User: The target is an Immunity protein 35 domain-containing protein from Stenotrophomonas sp. 278.

Target sequence: MISYETALARVLAELEQASVPVEVTYEGEFSDGWFFCYESKEFLTSGELSARLVGNCPILVDKYTEELVYLGTAQHPDDSVQDYLIMKRSEGTSASG

Starting minibinder: SGYYYYYYLYETEDEDGNEIVYFLPYDFDEDAERPYAYVVDENGVREEEISKELAKEIKKNGKDYSYIN

Reply: Every structure and binding outcome discussed here is a computed prediction, not a measurement.

User: The first step combines Y7T in the binder's first strand with E19L and F23L in its second. What happens?

Reply: The starting design has no reliable placement on the target, so the old residues have no assignable contacts. Predicted affinity is lower with these mutations. The variant also lacks a dependable pose, so contacts cannot explain the drop. The starting design remains the baseline.

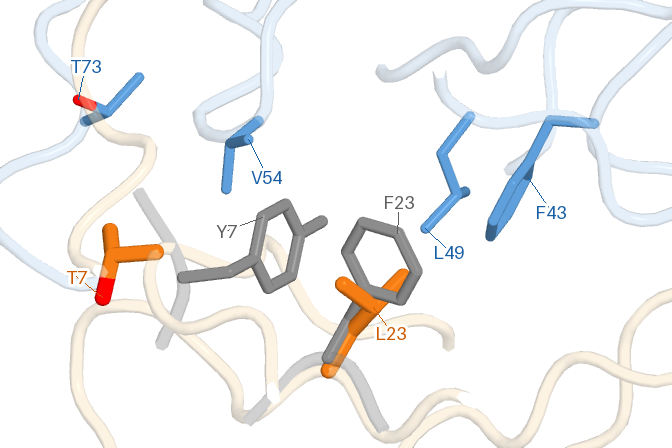
F23L and Y7T, with the old binder laid onto the new pose, old side chains in gray, new ones in orange, and target Phe43, Leu49, Val54 and Thr73 in blue. Each close-up shows one of several predicted models, with close polar atoms joined by dashes; the text counts only contacts that most of the models share.

User: What about I68Y, in the fifth strand?

Reply: Binder Ile68 likewise has no defined partner. The mutation is predicted to improve binding and enters the baseline. Tyr68 rests against target Gln17 and hydrogen-bonds through its backbone to target Ser19, including a link between the two main chains. This may anchor the binder's last strand, though backbone bonds do not in themselves require tyrosine.

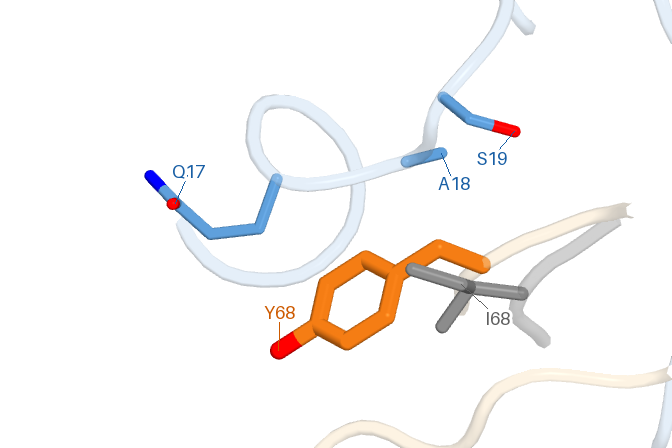
I68Y beside target Gln17, Ala18 and Ser19.

User: How do F23I and Y65F fare together?

Reply: Binder Phe23 lies against target Ser50 and Val54, while Tyr65, in the binder's fifth strand, grazes target Ser50 and Leu53. The variant is expected to be a much weaker binder. It cannot be placed reliably. Isoleucine may fail to cover the surface that the flat ring does, but either mutation could be responsible.

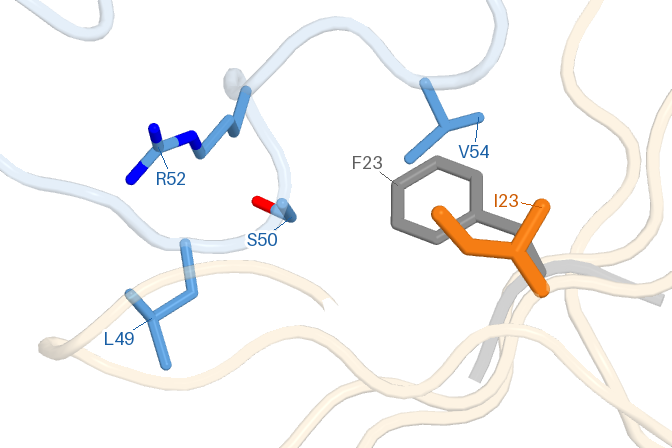
F23I overlaid on the earlier pose, near target Leu49, Ser50, Arg52 and Val54.

User: And D41K with Y67E?

Reply: Asp41, in the binder's third strand, only brushes target Leu49, whereas Tyr67, in the fifth, sits against target Ala18, Val20 and Leu53. The pair is predicted to impair binding, and no clear pose remains. Placing a carboxylate among three nonpolar side chains is a plausible cause, although the charge reversal at 41 may contribute.

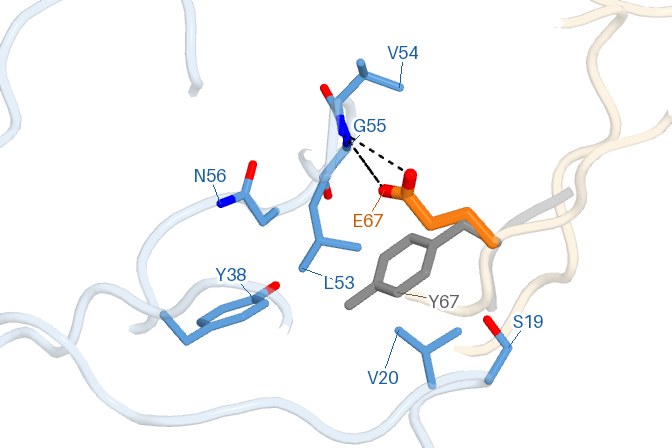
Y67E with target residues including Val20, Leu53 and Asn56.

User: What does G2S do, at the start of the first strand?

Reply: Binder Gly2 has no persistent contact with the target. Predicted affinity is far lower with serine, and the placement becomes uncertain. The contacts do not explain this; perhaps the chain needs glycine's backbone freedom here.

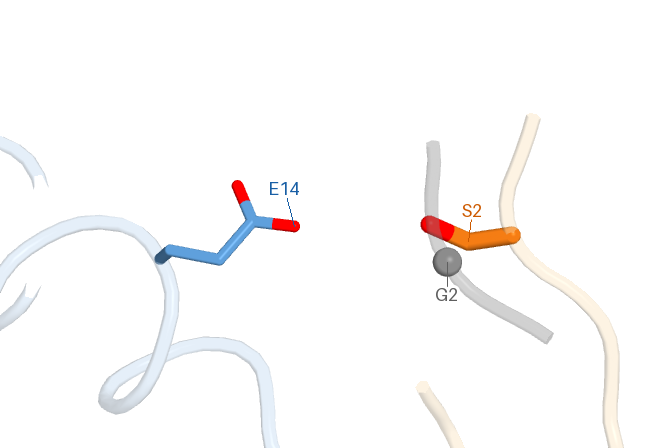
G2S overlaid on the earlier pose, near target Glu14.

User: What about V40M, in the third strand?

Reply: Binder Val40 nestles against target Leu49 and Arg52. With methionine, the modelled interface deteriorates sharply and loses its defined arrangement. Both residues are hydrophobic, so the trouble is probably shape, with a longer side chain fitting poorly where compact valine sits.

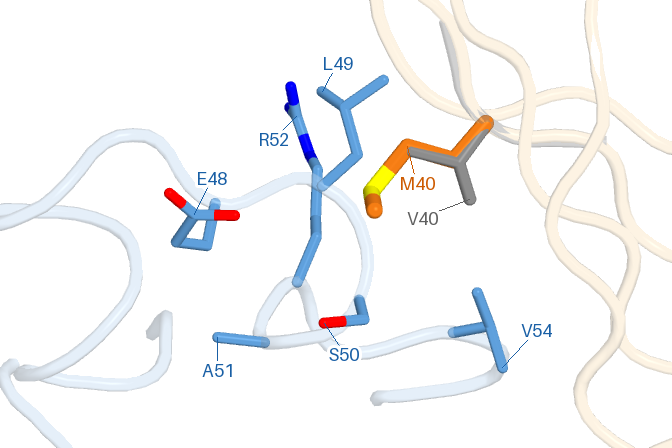
V40M overlaid on the earlier pose, with target residues including Leu49 and Arg52.

User: How does N69L, at the binder's C-terminus, turn out?

Reply: Binder Asn69 touches target Tyr38 and hydrogen-bonds to it. The mutation is predicted to be helpful and joins I68Y in the baseline. Leu69 gives up that bond but contacts target Ala18, Tyr38 and Asn56, suggesting that nonpolar packing is worth more here. Nearby, binder Tyr67 leaves target Val20 and gains a hydrogen bond to the backbone of target Val54.

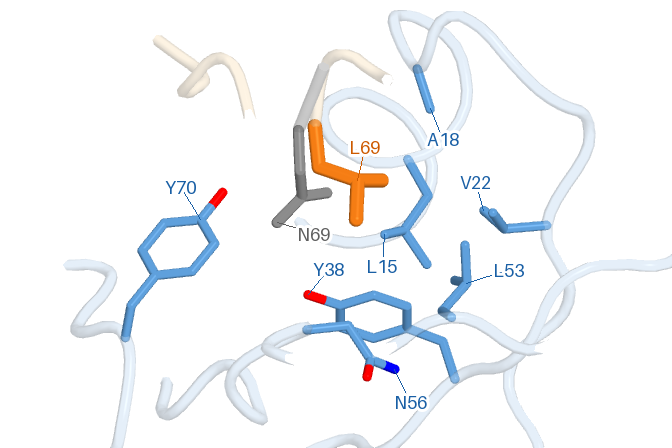
N69L among target residues including Ala18, Tyr38 and Asn56.

User: What happens with Y38K, in the binder's third strand?

Reply: The binder's own Tyr38 covers target Val54 and Gly55. The lysine variant is expected to be a weaker binder. Lys38 still touches Val54 and hydrogen-bonds to its backbone, and binder Tyr67 gains a bond to the backbone of Gly55, but position 38 no longer covers that glycine. The new bonds apparently do not make up for a flat ring lying on this loop.

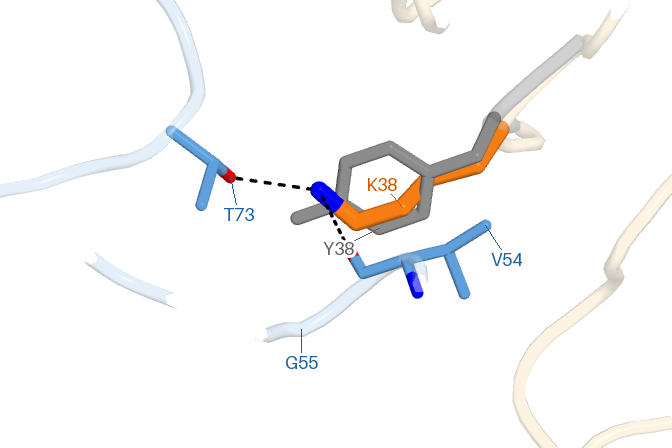
Y38K beside target Val54, Gly55 and Thr73.

User: And L69D?

Reply: Binder Leu69 is in contact with target Ala18, Tyr38 and Asn56. Aspartate is predicted to be very harmful, leaving no trustworthy pose. It is roughly leucine's shape, but its charge is costly to shield from water. That leucine also outperforms asparagine suggests a preference for a hydrophobic side chain.

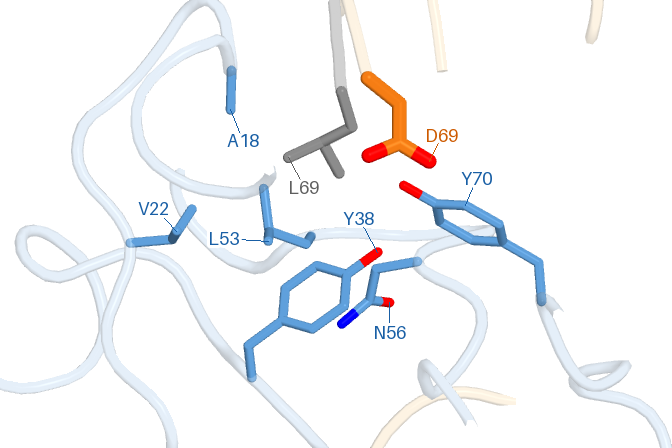
L69D among target residues including Ala18, Tyr38 and Leu53.

User: What comes of pairing V40E with Y67M?

Reply: Binder Val40 meets target Leu49 and Arg52, and binder Tyr67 touches target Leu53 while bonding to the Val54 backbone. Predicted affinity is much lower. No pose is reliable, so nothing supports a salt bridge from the glutamate to Arg52. Given the sensitivity of position 40, this step says little about methionine at 67.

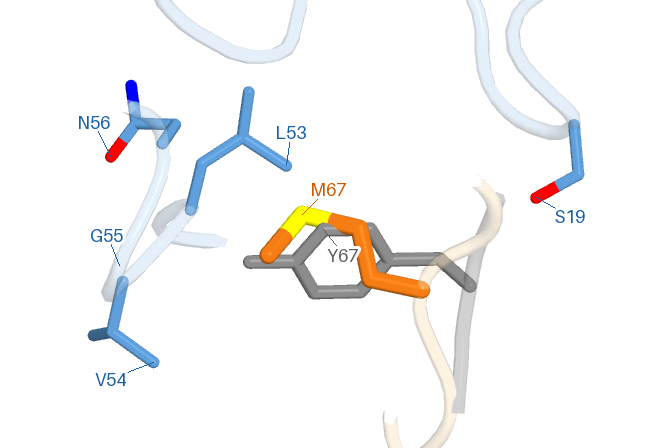
Y67M overlaid on the earlier pose, with target residues including Leu53 and Val54.

User: What about V40Y alone?

Reply: The valine's target partners are again Leu49 and Arg52. Tyrosine is predicted to impair binding severely, and the binder has no settled position. As with methionine, the likely reason is that this spot is fitted closely to a small side chain.

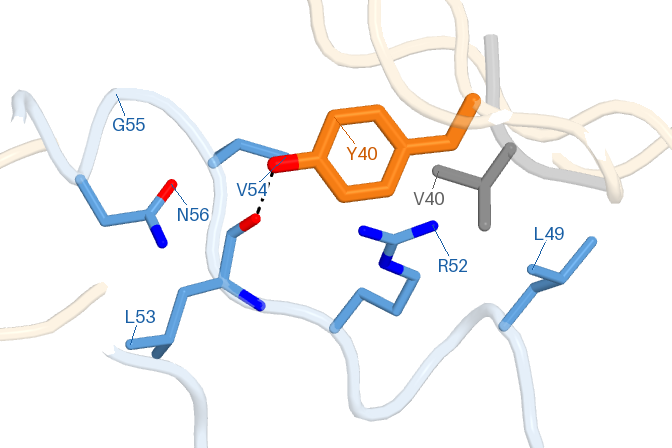
V40Y with target residues including Leu49, Arg52 and Val54.

User: How do L9F, E19Y and I20V do as a group?

Reply: In the binder, first-strand Leu9 contacts target Ser50, Glu19 leans on target Leu49, and Ile20 has no regular partner. The modelled interface deteriorates greatly, with no clear pose left. Two new aromatic rings may crowd this target loop, but the three effects cannot be separated.

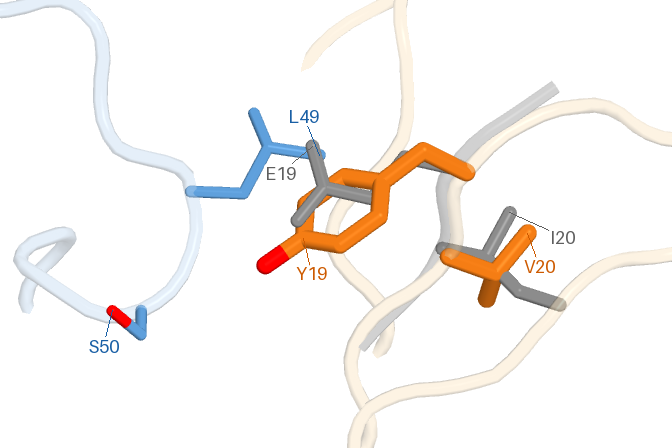
E19Y and I20V overlaid on the earlier pose, near target Leu49 and Ser50.

User: And E19D with Y67G?

Reply: Binder Glu19 touches target Leu49, while binder Tyr67 engages target Leu53 and the Val54 backbone. This variant is expected to be a far weaker binder, and its placement is unresolved. Aspartate shortens one side chain and glycine removes the other, so lost packing at either site could be the cause. The baseline still carries only I68Y and N69L.

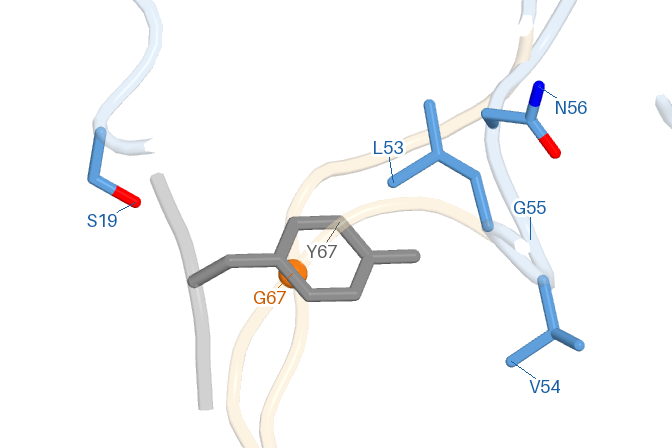
Y67G overlaid on the earlier pose, with target residues including Leu53 and Val54.

User: What do Y26K, Y65K and Y67L do together?

Reply: Binder Tyr26, in a loop, has no lasting target contact. Binder Tyr65 skims target Ser50, and Tyr67 has its contacts with target Leu53 and the Val54 backbone. Predicted affinity is much higher, and all three mutations enter the baseline.

Lys26 still has no regular partner, Lys65 hydrogen-bonds to the backbone of target Ser50, and Leu67 settles against target Val20. Binder Tyr3 now reaches target Tyr70, and binder Leu69 shifts from target Ala18 and Tyr38 to Leu53. A flexible hydrogen-bond donor at 65 and a nonpolar group at 67 may seat the strand better, but no single mutation can take the credit.

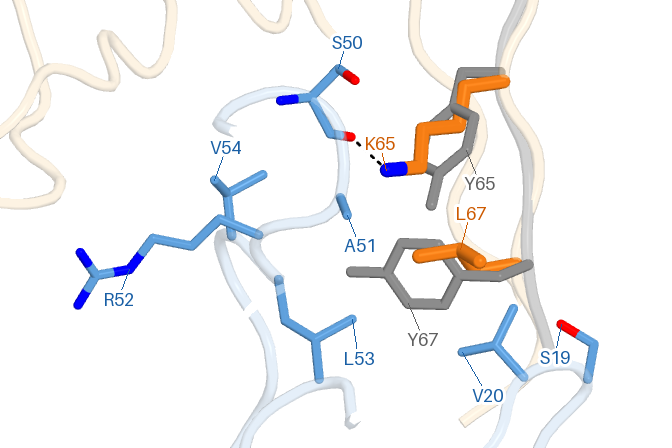
Y67L and Y65K with target residues including Val20, Ser50 and Leu53.

User: What about I20V with L67W?

Reply: Binder Ile20 now lightly touches target Leu49, and binder Leu67 contacts target Val20. The modelled interface improves, and both mutations are carried forward. The binder's new Val20 has no consistent contact, whereas Trp67 spans target Val20, Leu53 and Asn56. Binder Tyr68 moves its packing from target Gln17 to Ser19, and Leu69 trades target Leu53 for Leu15 and Ala18. The broad indole ring plausibly fills this surface better, although its effect is not isolated.

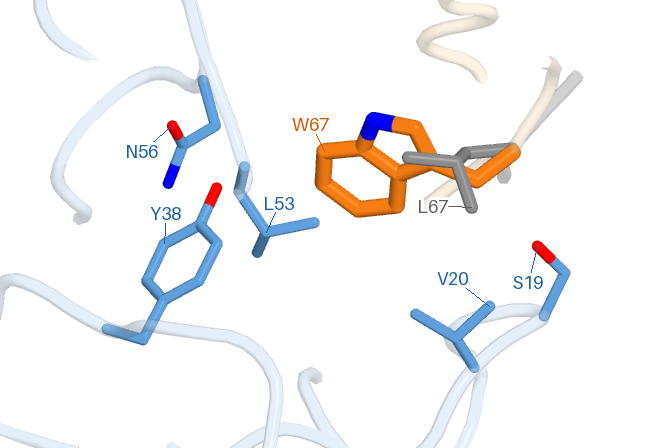
L67W with target Ser19, Val20, Tyr38, Leu53 and Asn56.

User: How do E42V and Y68S fare?

Reply: Glu42, in a binder loop, grazes target Leu49. Binder Tyr68 lies against target Ser19 and bonds to it through the backbone. The pair is predicted to be harmless but no help, so the baseline stays. Val42 still only grazes Leu49, and Ser68 loses the packing while keeping the backbone bonds. Those bonds may therefore matter more than the ring.

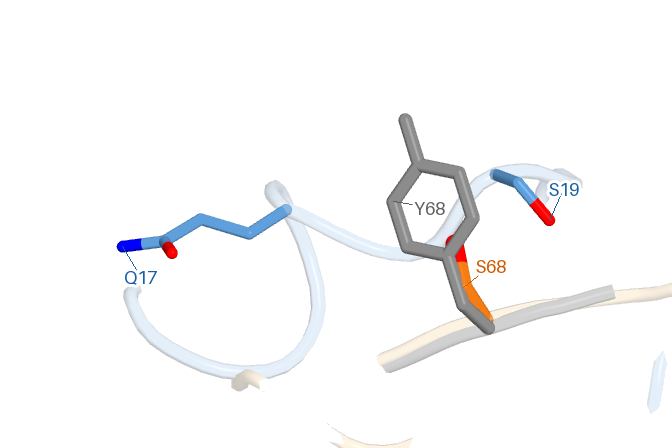
Y68S beside target Gln17 and Ser19.

User: And E11D, in the first strand?

Reply: Binder Glu11 makes only marginal contact with target Ser50. Predicted affinity is essentially unchanged, and the mutation is not kept. The shorter Asp11 loses that contact, which probably contributes little.

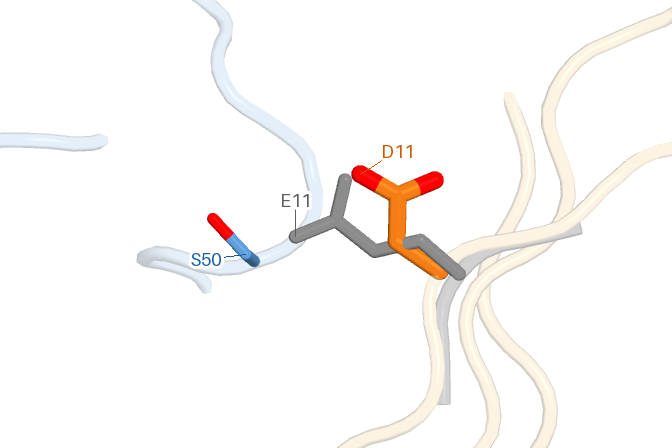
E11D near target Ser50.

User: What happens with F23Y and W67R?

Reply: Binder Phe23 rests on target Ser50 and Val54, and binder Trp67 on target Val20, Leu53 and Asn56. The combination is predicted to be very harmful. Tyr23 keeps Val54 and hydrogen-bonds to the target backbone at Ser50 and Arg52. Arg67 also bonds to the Ser50 backbone but retains only Leu53 as a packing partner.

Binder Leu69 gains contact with target Asn56 as binder Tyr5 loses it, and hydrogen bonds from binder Ser1 to target Tyr70 and binder Tyr7 to target Val54 disappear. The new polar contacts seem not to repay these losses, though either mutation could be to blame.

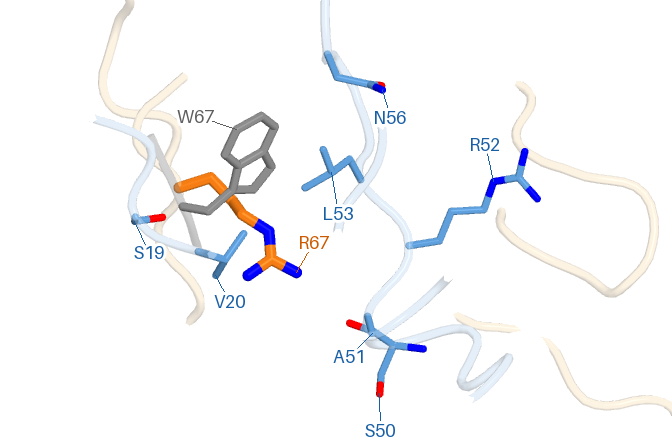
W67R with target residues including Val20, Ser50, Leu53 and Asn56.

User: What about Y7R with V40I?

Reply: Binder Tyr7 presses on target Val54 and hydrogen-bonds to its backbone, while binder Val40 contacts target Leu49 and Arg52. The variant is expected to be a much weaker binder. Arg7 finds no stable partner, and Ile40 keeps only Arg52.

Binder Tyr4 and Tyr6 gain bonds to the target backbone at Gly55 and Arg52, respectively, but binder Ser1, Tyr3 and Tyr5 lose their contacts with target Glu14, Tyr70 and Asn56. This suggests that the first strand shifts, whether from losing the tyrosine, enlarging position 40, or both.

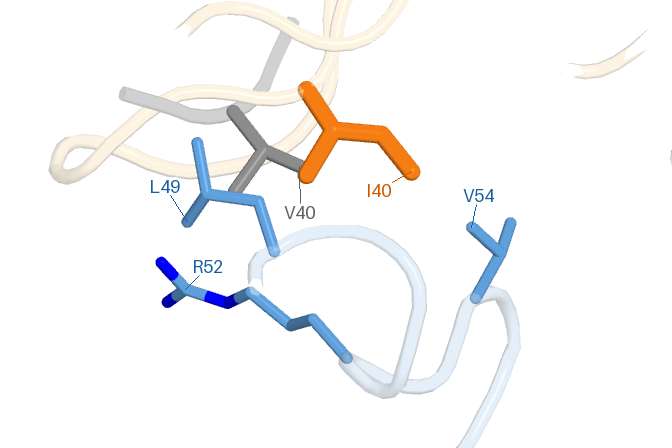
V40I beside target Leu49, Arg52 and Val54.

User: Which design is best overall?

Reply: It is the baseline carrying I20V, Y26K, Y65K, Y67W, I68Y and N69L relative to the start. Its predicted affinity is far higher than the starting design's, and its interface is modelled with confidence.

Final sequence: SGYYYYYYLYETEDEDGNEVVYFLPKDFDEDAERPYAYVVDENGVREEEISKELAKEIKKNGKDKSWYL

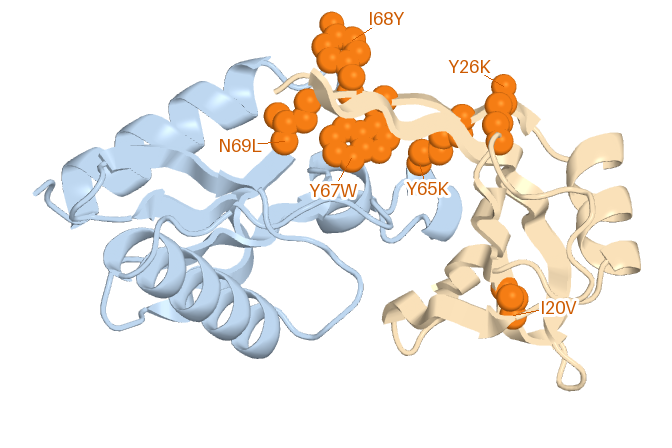
The whole final complex, with the target in pale blue, the binder in pale orange and side chains that differ from the start as orange spheres.

User: What does this target want from a binder?

Reply: The predictions favor a sheet that covers the target from Leu49 to Asn56. Aromatic binder residues Tyr7, Phe23 and Tyr38 gather around target Val54, while compact Val40 fits against target Leu49 and Arg52. Binder Leu9, Glu19, Val21 and Val45 add packing along this stretch, and Ser1 and Tyr3 reach target Tyr70.

In the binder's fifth strand, they favor a hydrogen-bond donor such as lysine at 65 and a large hydrophobic side chain at 67, though both lessons come from combined mutations. Position 68 appears to need its backbone bonds to target Ser19 more than a ring, and leucine suits 69, among target Leu15, Ala18, Tyr38 and Tyr70.

The predictions argue against enlarging binder Val40, replacing Gly2 with serine, and putting lysine at 38 or aspartate at 69. Less directly, they disfavor charge or glycine at 67, and extra hydrogen bonds gained at the expense of aromatic packing.